Mutating a nanobody against a DUF2185 protein

The target is a DUF2185 domain-containing protein from a Xanthomonadales bacterium, possibly just one domain of it: MSSKPFRLQPEQLRPIVVGYGGGIATDRIMKDGARIGYCYREHPDSAVDSGWRFFAGDESQAYVDDPTHLAYYDLNTIANYDPDIVTVIESGVGEAFERDASGQWVAIKD

The starting binder is a 120-residue nanobody: QVQLVESGGGLVQAGGSLRLSCAASGSGFRFIIMGWYRQAPGKQREVVATSTRRGRTKYADSVKGRFTISRDNDKNTVDLQMNNLKPEDTADYYCRATLRVGRNNENDYWGQGTQVTVSS

Predicted complex (target, then binder):
Amino acid sequence: MSSKPFRLQPEQLRPIVVGYGGGIATDRIMKDGARIGYCYREHPDSAVDSGWRFFAGDESQAYVDDPTHLAYYDLNTIANYDPDIVTVIESGVGEAFERDASGQWVAIKD
Amino acid sequence: QVQLVESGGGLVQAGGSLRLSCAASGSGFRFIIMGWYRQAPGKQREVVATSTRRGRTKYADSVKGRFTISRDNDKNTVDLQMNNLKPEDTADYYCRATLRVGRNNENDYWGQGTQVTVSS
Repeated sequence: MSSKPFRLQPEQLRPIVVGYGGGIATDRIMKDGARIGYCYREHPDSAVDSGWRFFAGDESQAYVDDPTHLAYYDLNTIANYDPDIVTVIESGVGEAFERDASGQWVAIKD
Repeated sequence: QVQLVESGGGLVQAGGSLRLSCAASGSGFRFIIMGWYRQAPGKQREVVATSTRRGRTKYADSVKGRFTISRDNDKNTVDLQMNNLKPEDTADYYCRATLRVGRNNENDYWGQGTQVTVSS
């Protein structure tokens, strides 16, 4: 777990995607300030888990293999850090997205 | 940590069948592609079959019609049903899974392998 403070205080969070449950994001996003560059939706681990997993896209294999660099967050919290996830959040399990060179979300085909 | 564990190898007579199984840690939707590779003594490792997250499959020409790859994203497994085995199928078989964390950032994971020997 990075010792860095979160970039947003709890009182700065606004309702963007309320009621969608939680997801996993890396510290690259939530503490280091990177934009989300890649995400996918897997089967939920629990009733409160949406199944969404978010990455900056520059994480090394060792970084993502270490579970201390990932944590569960309410999806609304993640959206406050990168509101553009609203364009993909309704997608079903098994869907994945990445940002293209212009920063737009594009669906990843098999 | 991601771990891939293969099972199902062994000795079989030509014309026989084996089913290889590979279990990966975590959820099955994590990996954009999973597959089986093989390496015979003195040869380069070659792709045998792959399956994408949504089940699109590809096979080496030498195994088409005889081998079937199947993937269970709920159990995070990928299996290889090998029928009508031939001595030239003898090899160490390896499971591979690819995790993508960005447009050009993919991590490959490999199992330790399972030996298949096909006797004539």

The site is rich in acidic and aromatic side chains. At the start, the binder's CDR1 loop lies by the target's Tyr40, Glu42 and His43, and CDR2 meets the target's Glu95 and Asp110. CDR3 runs from the target's Tyr38 and Glu98, past Phe55 and Gly57, to the helical residues Gln61 and Asp65. Numbering is sequential along each chain and follows no antibody scheme. Nothing here has been tested at the bench: structures and effects on binding all come from a model.

Round 1. Mutating the binder's Phe29 to Gln and Arg100 to Ile is predicted to be harmful. In the starting design, Phe29 rests against the target's Glu42, His43, Val93 and Gly94, while Arg100 lies on the target's Tyr38 and forms a salt bridge with Glu98. The variant loses a ring and a positive charge, and the model cannot place it reliably. Either loss could be responsible.

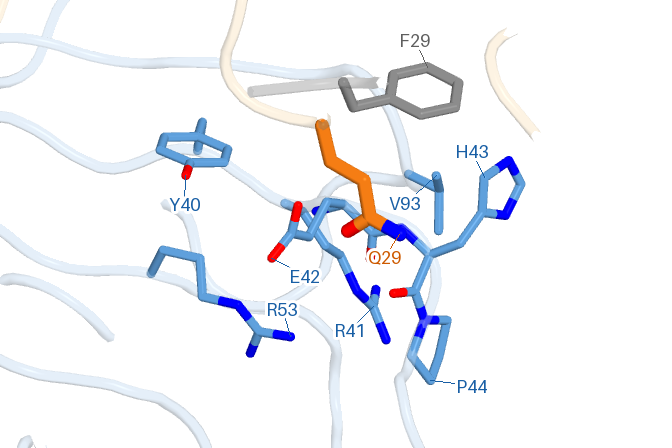
Phe29 to Gln near the target's Glu42, His43 and Val93, with the variant laid onto the earlier pose; the old side chain is gray, the new one orange and the target's residues blue. In every panel, a dashed line is a polar contact in that particular model; the discussion ignores those that don't recur across predictions.

Round 2. Phe29 to His with Arg103 to Leu is also predicted to be harmful. His offers CDR1 a smaller, more polar ring, and Leu removes a CDR3 charge that lay against the target's Glu98. The pose is again uncertain, so there are no new contacts to interpret. The starting design stays.

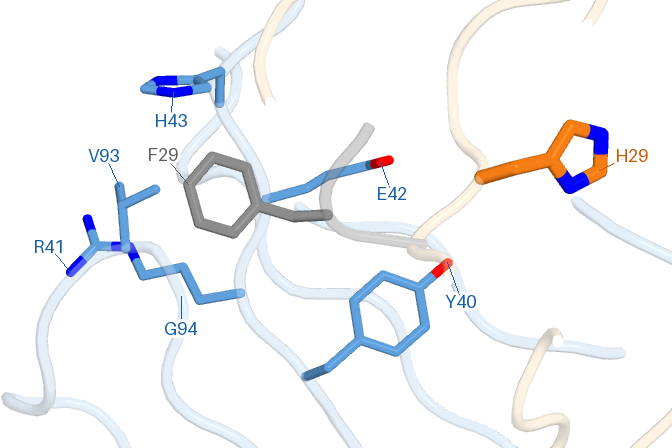
Phe29 to His near the target's Glu42, His43 and Gly94, with the variant laid onto the earlier pose.

Round 3. Ser27 to Leu in CDR1 and Thr52 to Asn in CDR2 are together predicted to be harmless, though no improvement. Ser27 donated a hydrogen bond to the target's Glu42, whereas Leu only grazes the target's Val64 and Asp65. Asn52 sits against the target's Asp110, as Thr did. The serine's bond appears dispensable, but neither mutation is kept.

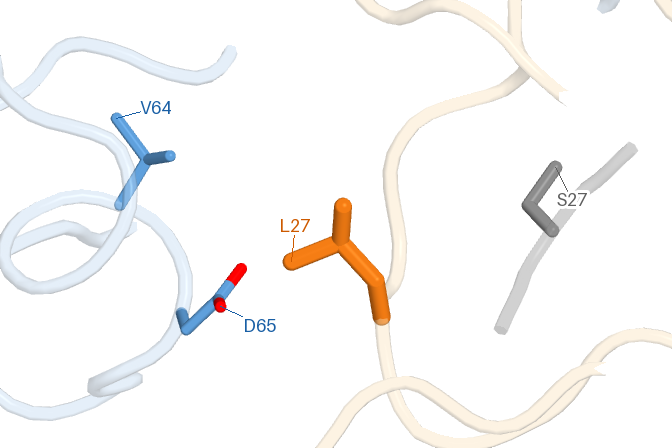
Ser27 to Leu beside the target's Val64 and Asp65, with the old binder laid onto the new pose.

Round 4. Ile32 to Asp, in CDR1, is predicted to be helpful. Both side chains merely brush the target's Tyr38, so direct contact does not explain it. Nearby, the binder's Arg30 leaves the target's Tyr40, gaining a salt bridge with Glu42 and a hydrogen bond to the His43 backbone, while the binder's Arg54 and Arg100 lose backbone hydrogen bonds. Perhaps Asp32 changes how the loop settles. This becomes the best design so far.

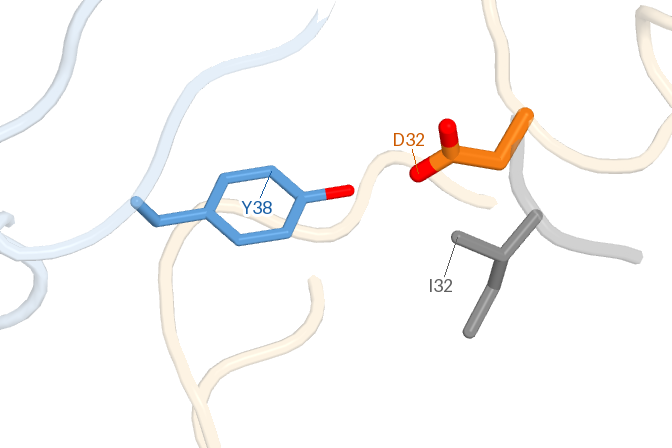
Ile32 to Asp beside the target's Tyr38.

Round 5. The prediction for Phe29 to Leu with Gly102 to Asp is strongly harmful. In the best design so far, Phe29 has moved to a largely hydrophobic pocket formed by the target's Ile24, Arg53, Phe55, Val64 and Leu70. Gly102, in CDR3, skims the target's Tyr38 and Gly57. Leu might fit the pocket less well, or Asp might be unwelcome on an acidic surface, but the variant has no dependable pose to tell us.

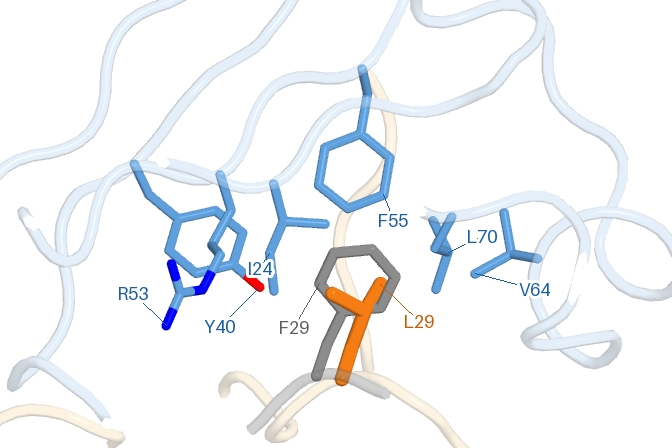
Phe29 to Leu among the target's Ile24, Arg53, Phe55, Val64 and Leu70.

Round 6. Asn107 to Ala, in CDR3, comes out as harmless in the prediction. Ala leans on the target's Gln61 just as Asn did, suggesting that the amide contributes little. With nothing gained, Asn stays.

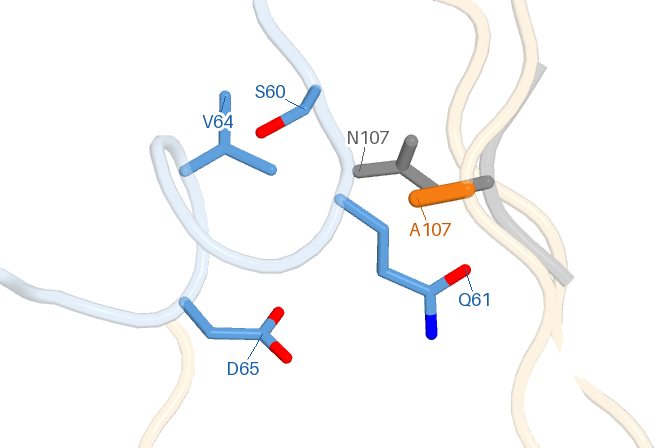
Asn107 to Ala beside the target's Ser60 and Gln61.

Round 7. Gly102 to Thr with Arg103 to Tyr is predicted to be very harmful. Tyr cannot make the salt bridge Arg103 now has with the target's Glu98, and branched Thr restricts a backbone that glycine left flexible. No trustworthy complex emerges, and the blame cannot be divided.

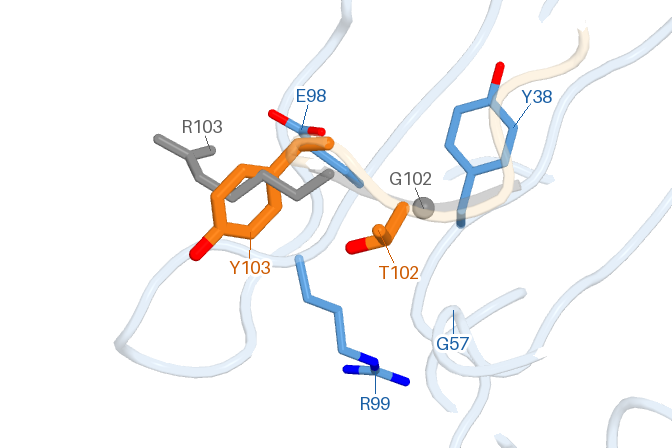
Gly102 to Thr and Arg103 to Tyr near the target's Tyr38, Gly57 and Glu98.

Round 8. For Asn107 to His, the predicted effect is helpful. Asn only rested on the target's Gln61, whereas His contacts Ser60 as well and hydrogen-bonds to the backbone of Glu59 and Gln61. Elsewhere, the binder's Arg30 gains a backbone hydrogen bond to the target's Tyr40, which the binder's Leu99 stops touching. Since Ala changed nothing, the benefit probably comes from a polar ring that reaches the target's main chain. His107 joins Asp32 in the best design so far.

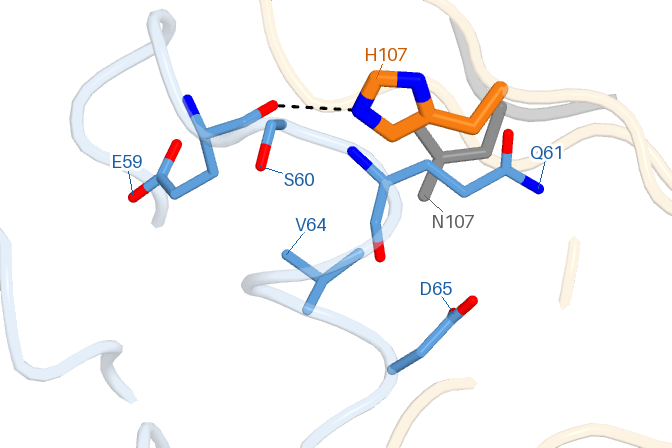
Asn107 to His beside the target's Glu59, Ser60 and Gln61.

Round 9. Combining Gly102 to Lys with Tyr109 to Ile is predicted to be severely harmful. Tyr109, at the end of CDR3, lies across the target's Gln61 and Asp65 and hydrogen-bonds to the latter. Ile has neither ring nor hydroxyl, and Lys adds bulk where there was none. The model finds no convincing placement, leaving the cause open.

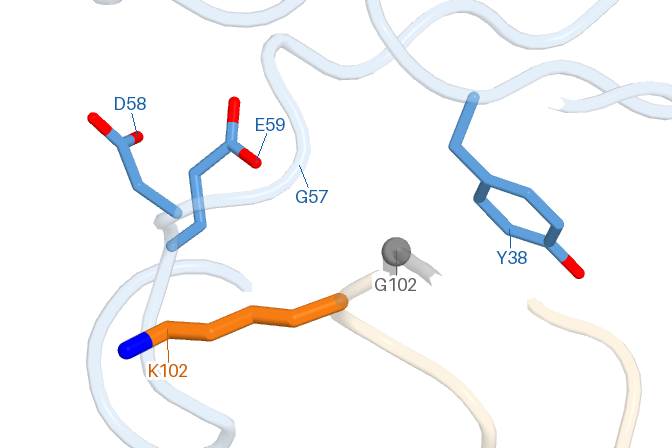
Gly102 to Lys near the target's Tyr38, Gly57, Asp58 and Glu59.

Round 10. Arg103 to Lys is predicted to be harmless. Lys still touches the target's Glu98 but does not form the salt bridge, hinting that this ion pair matters little. Arg is retained.

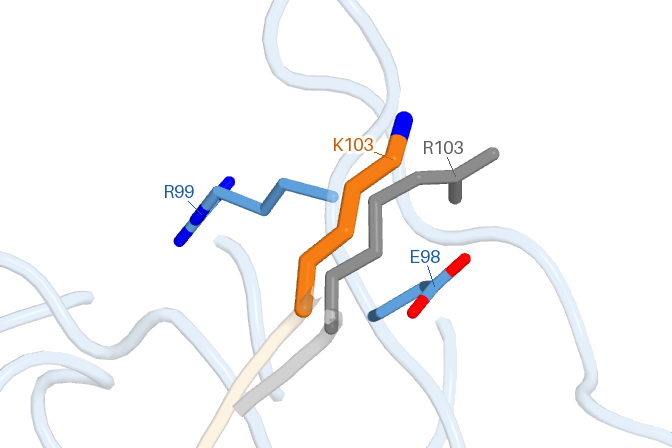
Arg103 to Lys beside the target's Glu98 and Arg99.

Round 11. On its own, Tyr109 to Leu is predicted to be very harmful. Leu hardly reaches the target's Gln61 and loses both the contact and the hydrogen bond with Asp65. This polar helix seems to need the tyrosine's flat ring, its hydroxyl or both. Losing Tyr109 could therefore account for round 9 without any contribution from Lys102.

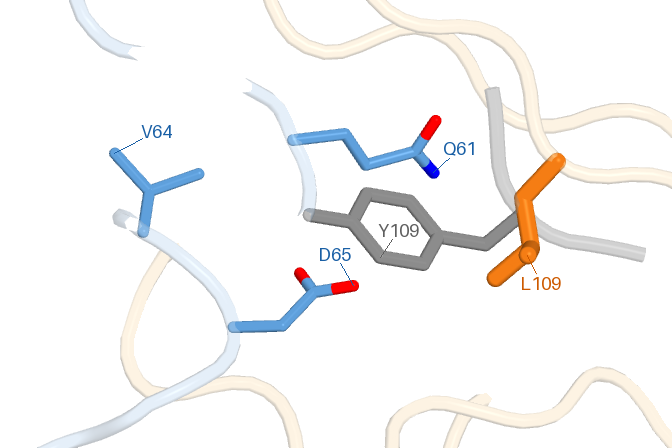
Tyr109 to Leu beside the target's Gln61, Val64 and Asp65.

Round 12. Lengthening Val101 to Leu is predicted to be harmful. Val sits against the target's Phe55 and pairs its backbone with that of Gly57. Leu touches Phe55, Gly57 and Glu59 but loses the backbone hydrogen bond. The binder's Phe29 also slips from the target's Ile24, Arg53 and Phe55 toward Val64. The larger side chain probably pushes the loops out of position, so Val stays.

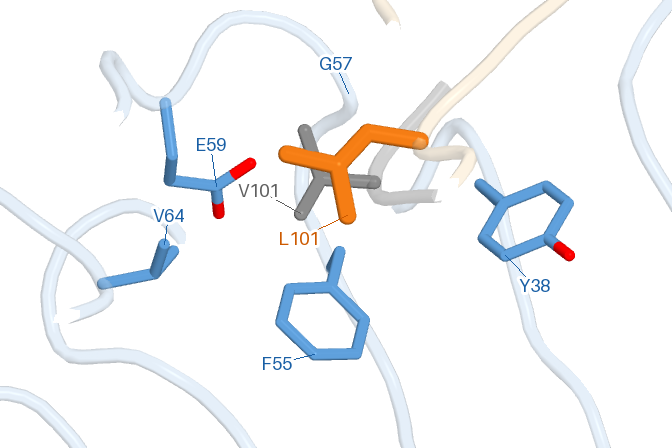
Val101 to Leu among the target's Phe55, Gly57 and Glu59.

Round 13. The binder's Arg53 to Glu, paired with Gly102 to Gln, has a harmful predicted effect. This CDR2 arginine lay against the target's Tyr40, while Glu just grazes the target's Gly94. Gln102 settles against the target's Gly57, and the binder's Arg30 trades contact with the target's Glu42 for Tyr40. Reversing a charge near an acidic surface is a plausible cause, but Gln102 may share the cost.

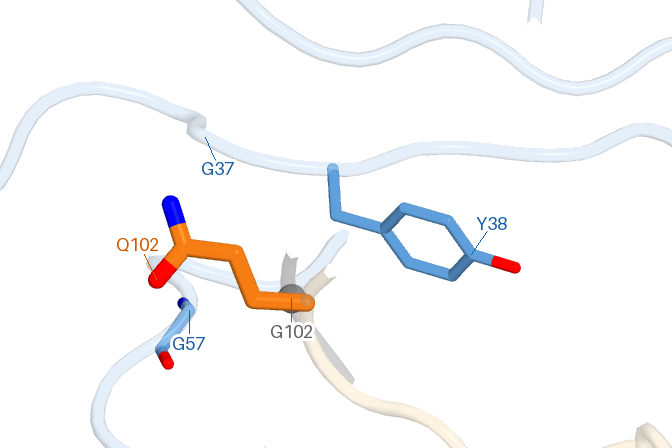
Gly102 to Gln near the target's Gly37, Tyr38 and Gly57.

Round 14. Arg30 to Gly with Arg103 to Glu is predicted to be harmless overall. Gly30 gives up salt bridges to the target's Glu42 and Asp45, but its backbone hydrogen-bonds to Tyr40 and Glu42, and a positive charge close to the target's Arg53 disappears. Glu103 keeps only faint contact with the target's Glu98. These salt bridges look expendable, although the mutations could be offsetting each other. Neither is carried forward.

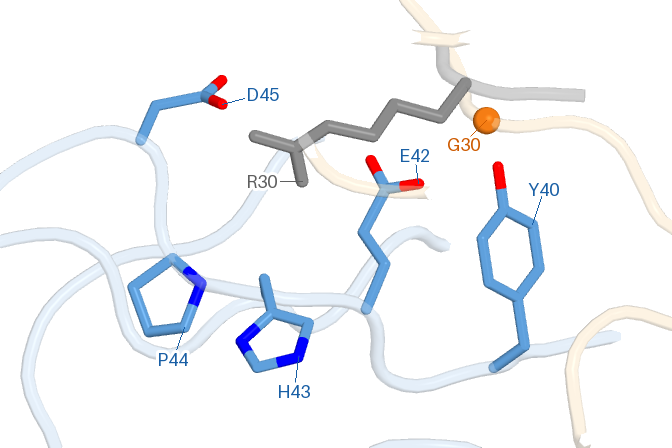
Arg30 to Gly near the target's Tyr40, Glu42, His43 and Asp45.

Round 15. Together, Phe29 to Leu and Val101 to Ile are predicted to be harmful. Leu29 keeps the target's Phe55 and Leu70 but loses Ile24 and Arg53. Ile101 touches the target's Phe55 and Glu59 and, like Leu in round 12, lacks the backbone bond to Gly57. That repeated loss points toward position 101, without isolating it.

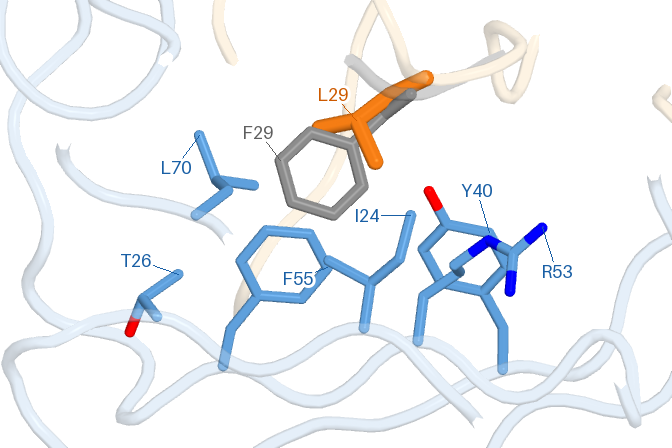
Phe29 to Leu among the target's Ile24, Arg53, Phe55 and Leu70.

Round 16. Phe29 to Val alone is predicted to be harmless. Val retains only the target's Phe55 from the pocket, while the binder's Arg103 gains a hydrogen bond to the backbone of the target's Arg99. Filling the pocket thus seems optional, which makes it risky to blame position 29 for the earlier pairs. Phe is kept.

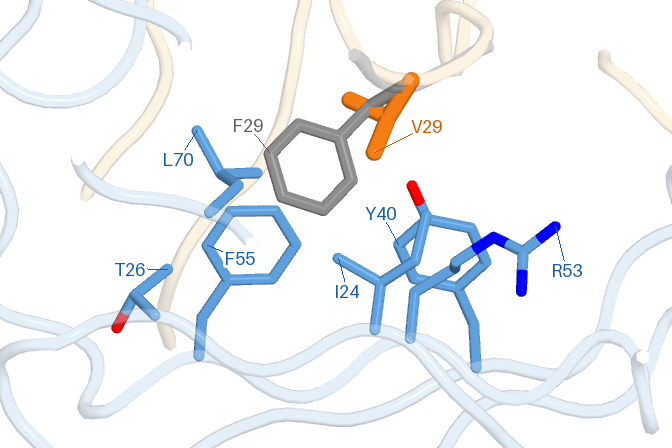
Phe29 to Val among the target's Ile24, Arg53, Phe55 and Leu70.

Round 17. Gly28 to Ser with Arg30 to Tyr, both in CDR1, is predicted to be helpful. Ser28 brushes the target's Ile24, Pro67 and Leu70. Tyr30 forfeits the salt bridges but lies against the target's Tyr40 and Glu42, bonds to both through its own backbone, and keeps the hydrogen bond to the His43 backbone. The binder's Phe29 also gains contact with the target's Tyr40, and Arg56 with Asp110. A neutral ring may suit a spot close to the target's positive Arg53, though the credit belongs to the pair. Both enter the best design so far.

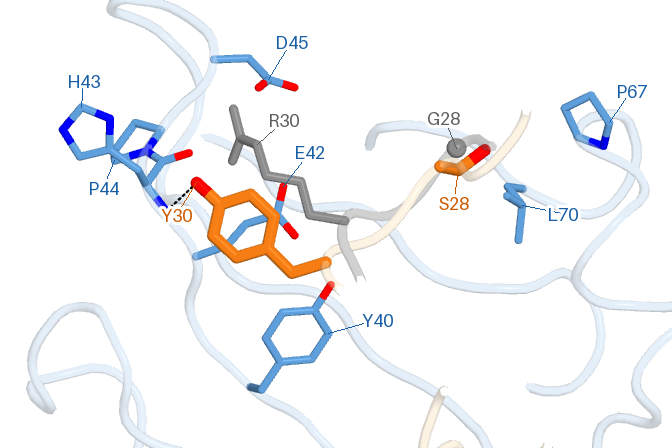
Gly28 to Ser and Arg30 to Tyr near the target's Tyr40, Glu42, His43, Pro67 and Leu70.

Round 18. Arg100 to Val is predicted to be harmful. Val still touches the target's Tyr38 but cannot pair with Glu98, and the binder's Tyr30 no longer rests on the target's Tyr40. Position 100 appears to need arginine's reach and charge, consistent with round 1, so Arg stays.

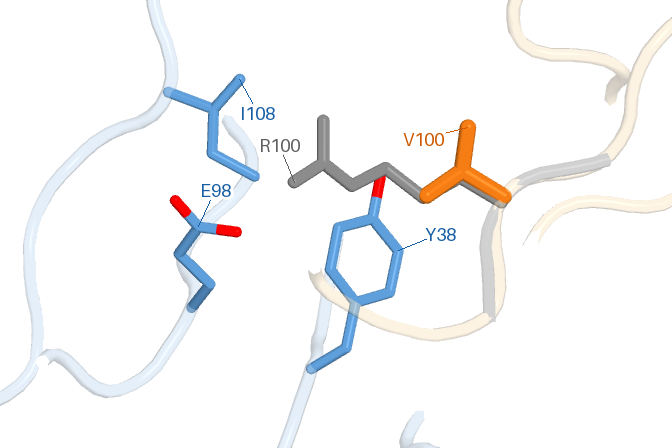
Arg100 to Val near the target's Tyr38, Glu98 and Ile108.

The best design overall comes from round 17 and carries Gly28 to Ser, Arg30 to Tyr, Ile32 to Asp and Asn107 to His. It is predicted to be far better than the start, with a confidently modelled interface: QVQLVESGGGLVQAGGSLRLSCAASGSSFYFDIMGWYRQAPGKQREVVATSTRRGRTKYADSVKGRFTISRDNDKNTVDLQMNNLKPEDTADYYCRATLRVGRNNEHDYWGQGTQVTVSS

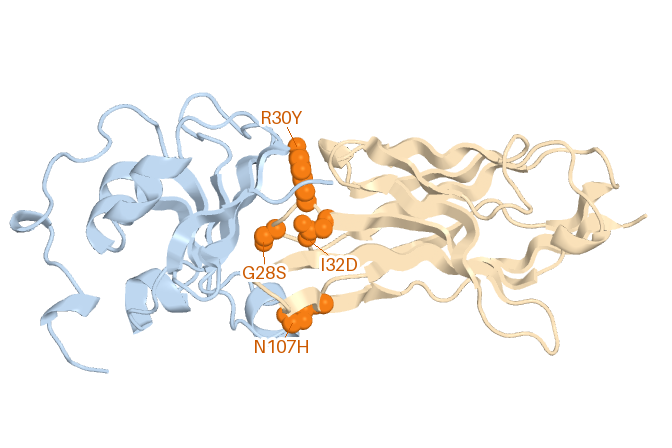
The whole final complex, with the target pale blue, the binder pale orange and side chains that differ from the start as orange spheres.

The predictions favor a binder anchored through CDR3. They call for Tyr109 against the target's Gln61 and Asp65, a polar ring like His107 against the backbone from Glu59 to Gln61, and Arg100 spanning Tyr38 and Glu98. Position 101 should be as compact as Val, touching the target's Phe55 while its backbone pairs with Gly57. In CDR1, they favor Asp32, for unclear reasons, and Ser28 together with Tyr30, which lies along the target's Tyr40 and Glu42. Position 29 accepts Phe or Val, and position 103 is fairly forgiving.

The predictions argue against an aliphatic residue at the binder's position 109, extra bulk at 101 and a short, uncharged side chain at 100. Gly102 and the binder's Arg53 are safest left alone, although they were only ever mutated in pairs. Acidic as this target is, the modelled binder needs positive charge only in selected places, and well-seated rings and backbone hydrogen bonds appear to matter at least as much.